# An antibody against holo-ACP synthase, mutation by mutation

Our target was holo-ACP synthase from Faecalibaculum rodentium: MIEGTGCDLVRISRIDRYLDQLETRILSQADRRLAAGFSRKRRLEFAAGRFALKESLVKAFHGTRTAGSFLIETGESGQPVVVGERLRISCSVSHDGEYAMAWVVVES

We began with this antibody Fv: VH: EVQLVESGGGLVQPGGSLRLSCAASGFNVRDYQMHWVRQAPGKGLEWVASIYVELGMTYYADSVKGRFTISADTSKNTAYLQMNSLRAEDTAVYYCARSLSDNNDSLAYWGQGTLVTVSS VL: DIQMTQSPSSLSASVGDRVTITCRASQSIGNNLAWYQQKPGKAPKLLIYSASSLQSGVPSRFSGSRSGTDFTLTISSLQPEDFATYYCQQGFSYPLTFGQGTKVEIK

Co-folded model of the target and the binder:
């Protein structure tokens, strides 16, 4: 049963001036270490994707959860994984140089 | 330097209205969740309302739902709390607070508070 | 709603004492727990976020820990400026909720 869905679109250029702050604010310590090895373009896409995913999760839970309550890790294939949740969460992130998009489906 | 300055508190009769303002500097209110927390004289802290400006979402304690409205004006970098149908139990110091980050709702920065007294 | 049960309500301690304050959540909140210090007539000050992370500018004598839904604030060696009221707060879900507070007084 689908309990909720959410999506969000983030303009990457809006975060460029604030990339270091955004990485500190939204990435886990492990993801910050991972991103430190990326080019700046890749860092921007990665951070924007995580931001969009957190916003999508807030929407998918109908605003009942704080944005900070969601734990997002990077899987072995580089994919985002939402961990520590009782409900089944499926998510995906995509980007095209100008925008990053995230999509979330929450199932019981 | 992050600063939050509340204003608009005062004495008001039951059933009256008051609008509190929280002028922010050192950050953009659009980028963070903003909160109102109150403390009745001699009592603990009570969360009142929050706004997530980027998502257009607002949240309210049950005790104020339907009577209070949180909002933000990004052009003035100011958050507001419109308080209607005020009751004696709304008497408190009202603090404005900013989250630590857009992904952590710990209240990292606080104003000095503004006193609201609801009395006949 | 998530209730935060804080204990003790008050305690008396001497400078140099180890002080421990506990907070229990009524359900799982993960590490979404903050600790605040408040002195009379002042706004609260964030000490600990994410259960155990020390906020910038907070002395290292303050620490936080979690065991399941039980959270602990520890002051390893109480200083004169630490006499205050302490609050825990869950940030997992709305409504955000605080514990009732713990007043730490000079003995």
């Amino acid at each position: 049963m689908i309990e909720g869905t959410g999506c969000d679109l983030v303009r990457i250029s809006r975060i460029d001036r604030y990339l270091d702050q955004l990485e500190t604010r939204i990435l886990s310590q492990a993801d910050r270490r991972l991103a430190a090895g990326f080019s700046r373009k890749r860092r921007l896409e990665f951070a924007a994707g995580r931001f969009a995913l957190k916003e999508s999760l807030v929407k998918a839970f109908h605003g009942t959860r704080t944005a900070g309550s969601f734990l997002i890790e990077t899987g072995e294939s580089g994919q985002p994984v939402v961990v520590g949740e009782r409900l089944r969460i499926s998510c995906s992130v995509s980007h095209d140089g100008e925008y990053a998009m995230a999509w979330v489906v929450v199932e019981s | 330097e992050v600063q939050l300055v509340e204003s608009g508190g005062g004495l008001v009769q039951p059933g009256g209205s008051l609008r509190l303002s929280c002028a922010a500097s050192g950050f953009n209110v659009r980028d963070y969740q903003m909160h109102w927390v109150r403390q009745a004289p001699g009592k603990g802290l009570e969360w009142v309302a929050s706004i997530y400006v980027e998502l257009g979402m607002t949240y309210y304690a049950d005790s104020v739902k339907g009577r209070f409205t949180i909002s933000a004006d990004t052009s003035k970098n100011t958050a507001y709390l419109q308080m209607n149908s005020l009751r004696a139990e709304d008497t408190a110091v009202y603090y404005c607070a900013r989250s630590l980050s857009d992904n952590n709702d710990s209240l990292a920065y606080w104003g000095q508070g503004t006193l609201v007294t609801v009395s006949s | 709603d998530i209730q935060m049960t804080q204990s003790p309500s008050s305690l008396s301690a001497s400078v140099g004492d180890r002080v421990t304050i506990t907070c229990r959540a009524s359900q799982s909140i993960g590490n979404n727990l903050a600790w605040y210090q408040q002195k009379p007539g002042k706004a609260p000050k964030l000490l600990i976020y994410s259960a155990s992370s020390l906020q910038s500018g907070v002395p290292s004598r303050f620490s936080g820990s979690r065991s399941g839904t039980d959270f602990t604030l520890t002051i390893s060696s109480l200083q004169p400026e630490d006499f205050a009221t302490y609050y825990c707060q869950q940030g997992f879900s709305y409504p955000l909720t605080f514990g009732q507070g713990t007043k730490v007084e000079i003995k």

The site combined helices, carrying R25, F51 and E55, with a loop running from G63 to T66. Target residues have no prefix, while H: and L: mark the antibody's heavy and light chains, each numbered sequentially. Every structure and effect here came from computational prediction, not measurement.

## Around R25, E55 and the T66 loop

We started with H:R30K and L:Y94L. H:R30 sat near the like-charged R14, while L:Y94 lay against R65 and T66 and bonded backbone to backbone with T64. The pair was expected to hurt greatly. The lysine found no steady partner, and the leucine kept only the backbone bond, suggesting that the loop favored an aromatic ring.

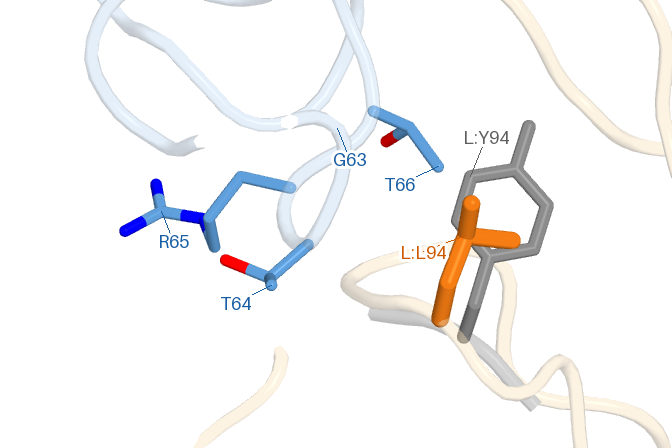
L:Y94L beside G63 to T66, with the old side chain gray, the new one orange and the target blue. These views use one predicted model apiece and draw its polar contacts as dashes; the text goes by what most predictions agree on, which may be fewer bonds.

Next came H:S101T and H:D105R, at residues resting on R25 and T66, respectively. These were expected to hurt badly, and the antibody could not be placed reliably. Reversing a negative charge near this arginine-rich surface may have been responsible.

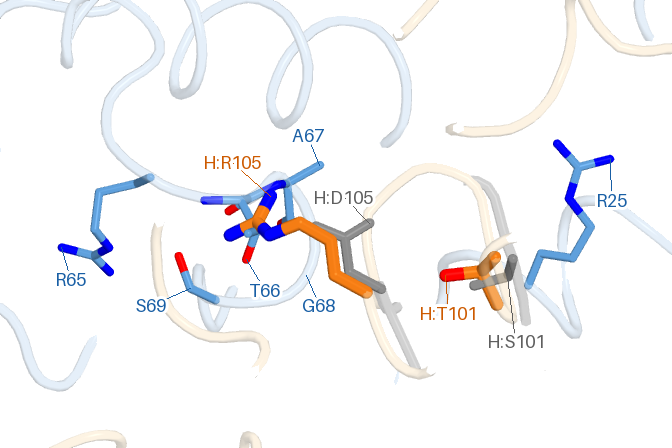
H:S101T and H:D105R laid onto the earlier pose, near R25 and R65 to S69.

The third trial combined H:Y52F, H:N103V and L:L96R. H:Y52 hydrogen-bonded to E55, H:N103 touched I26 and G68, and L:L96 grazed T66. Together, the mutations were expected to hurt. Valine added packing on F51 and A67, but phenylalanine lacked the hydroxyl for E55, and the salt bridge from H:D102 moved from R25 to R14. Either change may have been costly.

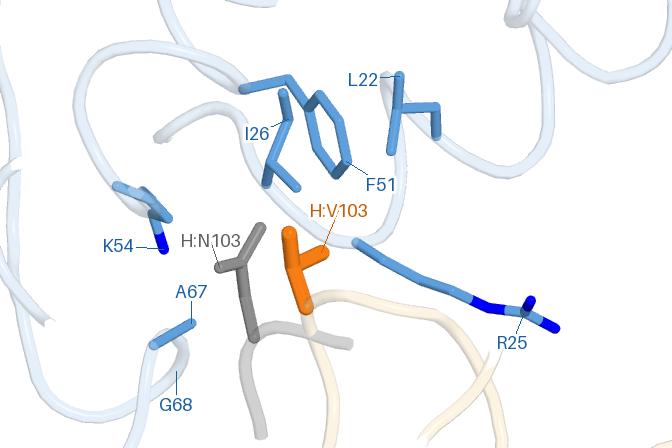
H:N103V among I26, F51, A67 and G68.

H:L55T, H:D102R and H:D105I then replaced, in turn, a leucine against E55 and V58, the aspartate paired with R25, and the aspartate on T66. This was expected to hurt severely. No dependable pose emerged, plausibly because R25 now faced another positive charge.

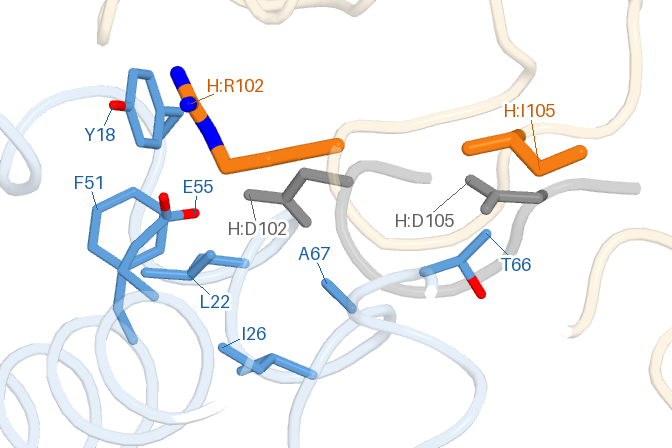
H:D102R and H:D105I, with I26, F51, E55 and T66.

What about H:Y52H, H:E54I and H:N104T? The tyrosine bonded to E55, while the other two only brushed E55 and G68. The set was expected to hurt. Isoleucine reached R14, but the E55 hydrogen bond and R25 salt bridge disappeared again, perhaps outweighing that gain.

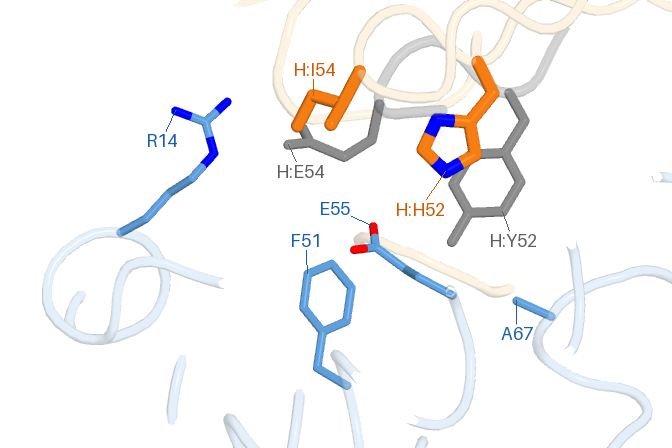
H:E54I and H:Y52H near R14, F51 and E55.

H:E54T and L:N32G changed the glutamate skimming E55 and an asparagine lying on S69. They were expected to make little difference. Threonine hydrogen-bonded to E55 while glycine gave up S69, so gain and loss may have cancelled.

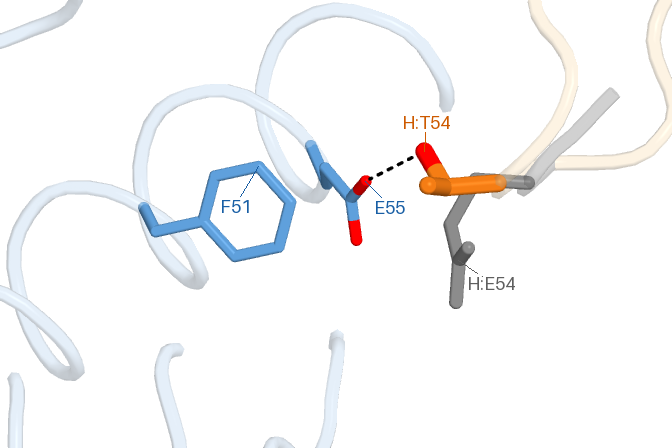
H:E54T beside F51 and E55.

Then we had H:S101G and L:L96R, where serine had rested on R25 and leucine had scarcely reached T66. The pair was expected neither to help nor to hurt. Glycine loosened its contact, arginine remained peripheral, and H:D105 gained a possibly compensating hydrogen bond to T66.

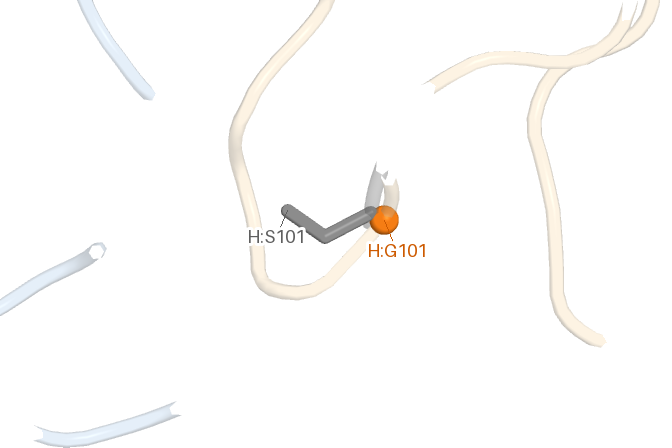
H:S101G, with the old binder laid onto the new pose.

H:N103G and L:F92L altered the asparagine at I26 and G68 and the ring covering R65 and S69. This trial was expected to hurt considerably. Leucine retained its backbone bonds but lost packing on S69, glycine barely reached G68, and H:D102 lost its salt bridge. Both chains may have contributed. Our starting design remained the running best.

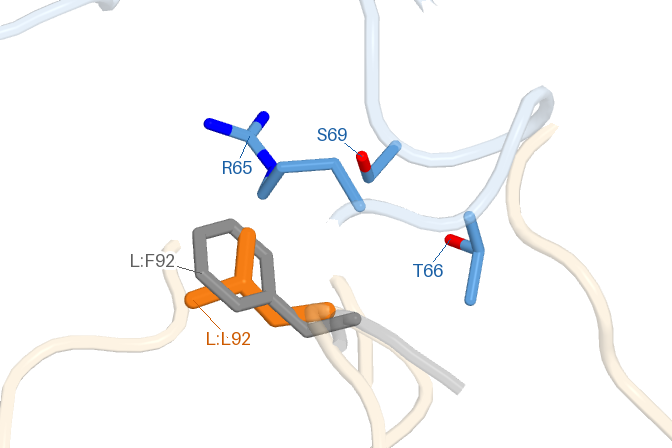
L:F92L against R65, T66 and S69.

## The helical face around F51

Now consider H:D31L, H:E54L and H:L55F. H:D31 had a backbone hydrogen bond to R25, H:E54 grazed E55, and H:L55 leaned on E55 and V58. These were expected to help, and became part of the running best. H:L31 settled on Y18, Q21 and L22, H:L54 on L22 and F51, and H:F55 on F51 and A67. The H:L54 backbone also bonded to R14. Covering this largely nonpolar patch probably outweighed losing the H:D102 salt bridge.

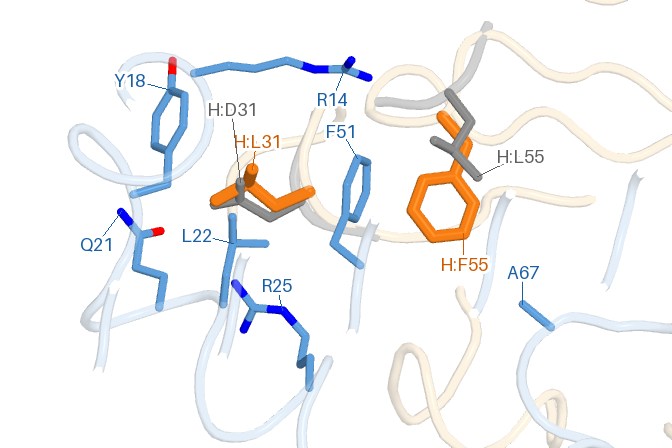
H:L55F and H:D31L near Y18, L22 and F51, with the old binder laid onto the new pose.

From there, H:L31D and H:F55L restored the original residues at two positions on that patch, while H:N103D changed an asparagine now touching I26 and bonded to R25, L27 and K54. The combination was expected to hurt. H:D103 formed a salt bridge with K54, but H:D31 had no steady contact and H:L55 returned to E55 and V58. Uncovering the patch was a likely cost.

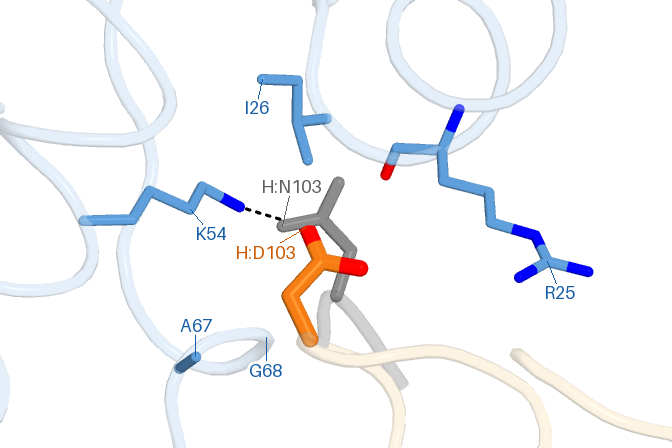
H:N103D near K54, A67 and G68, with the old binder laid onto the new pose.

H:Y32R and H:D102E changed two neighbors of R25, and H:F55S removed the ring on F51 and A67. Little change was expected overall. Both new charged residues stayed against R25, while serine hardly touched the target. The ring at position 55 thus seemed dispensable, unless the other mutations compensated.

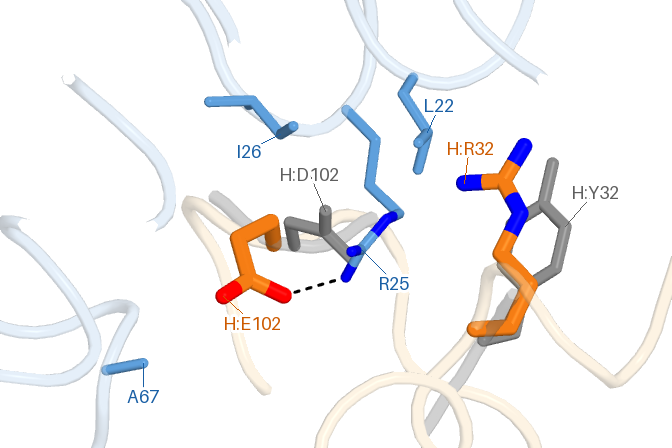
H:D102E and H:Y32R around L22, R25 and I26.

## The T66 loop and neighboring helices

L:G91T, L:F92W and L:Y94S changed three residues whose backbones bonded to T64 or T66. They were expected to hurt sharply, leaving the antibody's position uncertain. Crowding at the former glycine, or changing either ring, may have disturbed the backbone pairing.

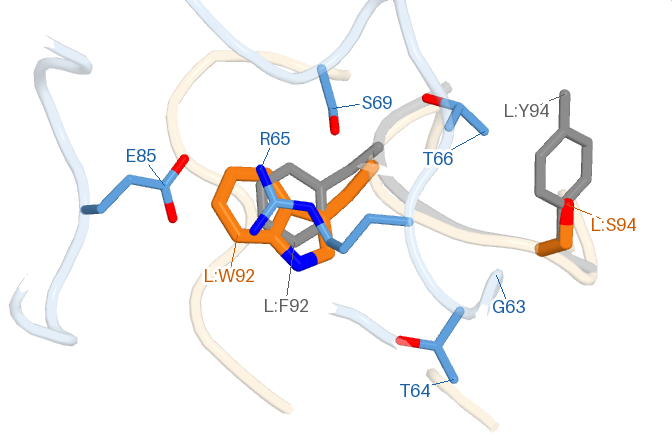
L:F92W and L:Y94S beside G63 to T66, S69 and E85.

L:N32S and L:Y94D replaced the asparagine on S69 and the ring on R65 and T66. This pair, too, was expected to hurt greatly. Without a trustworthy pose, contacts could not explain it, though L:Y94 had once more given way to a nonaromatic residue.

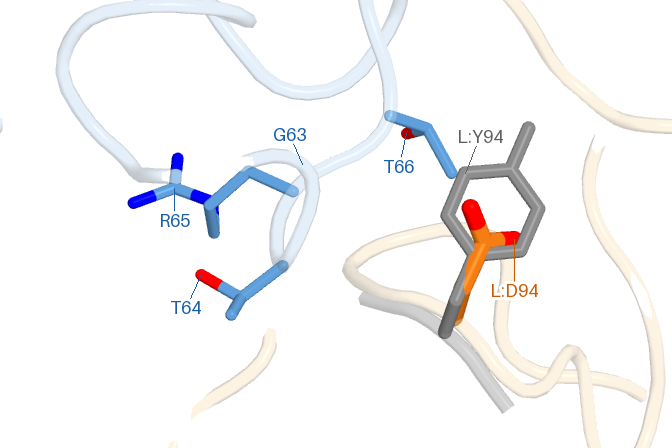
L:Y94D alongside T64, R65 and T66.

The next trial joined H:F55G, H:D102W and L:F92E. The heavy-chain ring had touched F51 and A67, the aspartate R25, and the light-chain ring R65 and S69. It was expected to hurt. Tryptophan packed broadly, including on I26 and F51, and glutamate paired with R65. However, glycine lost its predecessor's packing, H:D105 left T66 and L:N32 left S69, suggesting a poorer overall fit.

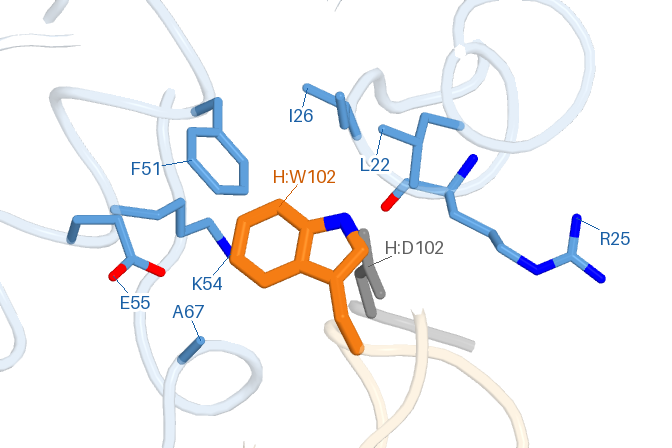
H:D102W among R25, I26, F51 and K54.

With H:M57R, H:N104S and L:Y94W, we changed residues that grazed V58 and G68, respectively, plus the ring on R65 and T66. The trio was expected to help and was carried forward. Arginine formed a salt bridge with E55 and lay on V58, serine stayed marginal, and tryptophan kept the T64 bond and T66 packing. The charge pair was a plausible reason, although no trial isolated it.

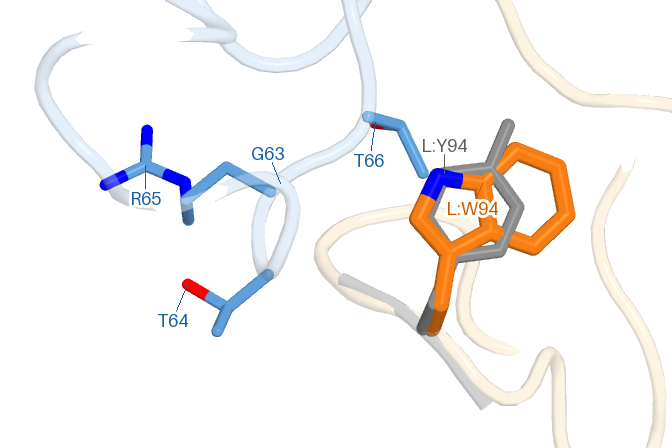
L:Y94W next to T64, R65 and T66.

## The surroundings of T24 and R25

H:Q33D and H:N103G followed. The glutamine had no consistent partner, while the asparagine hydrogen-bonded to L27 and K54. These mutations were expected to help, giving a new running best. H:D33 made a salt bridge with R25, glycine surrendered its predecessor's bonds, and the H:S101 backbone bonded to T24. Since H:N103G had earlier accompanied a large loss, the gain may have reflected the new bridge or glycine's changed surroundings.

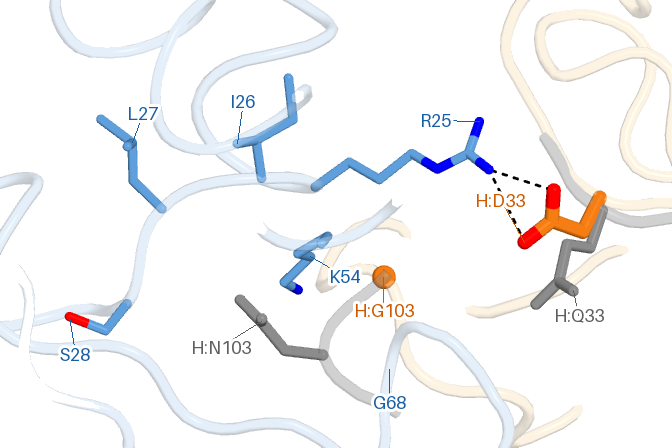
H:N103G and H:Q33D near R25, L27 and K54.

We then saw H:Y59L, H:S101Y and H:G103N. H:Y59 brushed V58 and G63, H:S101 bonded through its backbone to T24 and R25, and H:G103 skimmed T24, R25 and G68. The changes were expected to hurt. The new tyrosine rested on T24 without those bonds, and neither companion held a steady contact. Perhaps this stretch of CDR-H3 needed small residues to approach closely.

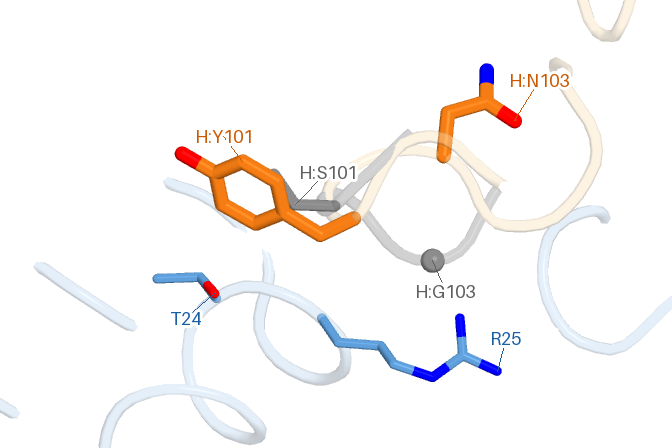
H:S101Y and H:G103N beside T24 and R25.

## The light chain at R65 and S69

L:S28T, L:F92L and L:W94Y changed a serine just reaching R86, the ring on R65 and S69, and the ring on T66. They were expected to hurt. Threonine remained peripheral and tyrosine regained R65, but leucine lost S69. That loss may have mattered, as may the smaller ring at position 94.

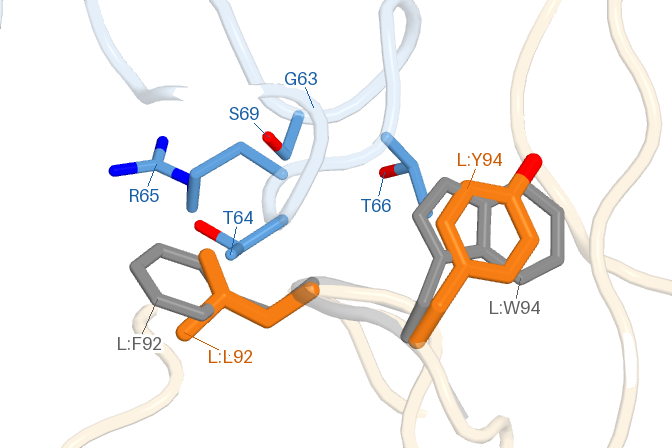
L:F92L and L:W94Y along G63 to T66 and S69.

## The whole interface

The best design carried H:D31L, H:Q33D, H:E54L, H:L55F, H:M57R, H:N103G, H:N104S and L:Y94W. Together they were expected to help greatly relative to the start, and the interface was confidently predicted.

Its sequence was: VH: EVQLVESGGGLVQPGGSLRLSCAASGFNVRLYDMHWVRQAPGKGLEWVASIYVLFGRTYYADSVKGRFTISADTSKNTAYLQMNSLRAEDTAVYYCARSLSDGSDSLAYWGQGTLVTVSS VL: DIQMTQSPSSLSASVGDRVTITCRASQSIGNNLAWYQQKPGKAPKLLIYSASSLQSGVPSRFSGSRSGTDFTLTISSLQPEDFATYYCQQGFSWPLTFGQGTKVEIK

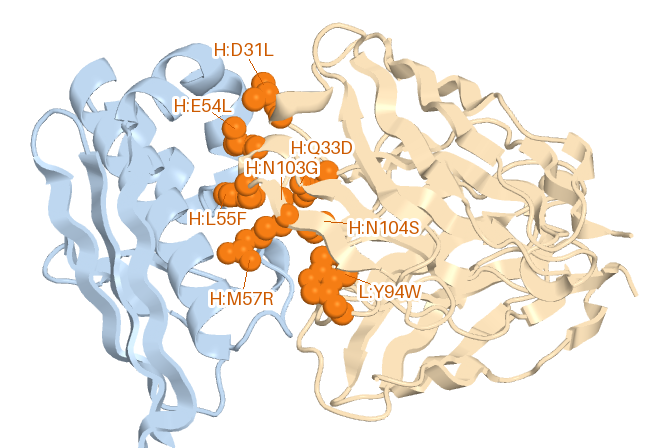
The final complex, with the target pale blue, the binder pale orange and mutated side chains as orange spheres.

So what did this target want? On the helices, the predictions favored nonpolar side chains over Y18, L22 and F51, supplied by H:L31, H:L54 and the apparently more replaceable H:F55. They favored complementary charges nearby, with H:D33 facing R25 and H:R57 facing E55, and small residues at H:S101 and H:G103. Along the target loop, they favored backbone bonds from L:G91, L:F92 and L:W94, with aromatic rings at the latter two.

The predictions disfavored combinations that removed those light-chain rings, replaced H:Y52, or put arginine in place of H:D102 or H:D105. Because the mutations always came in groups, each single-position preference remained an inference.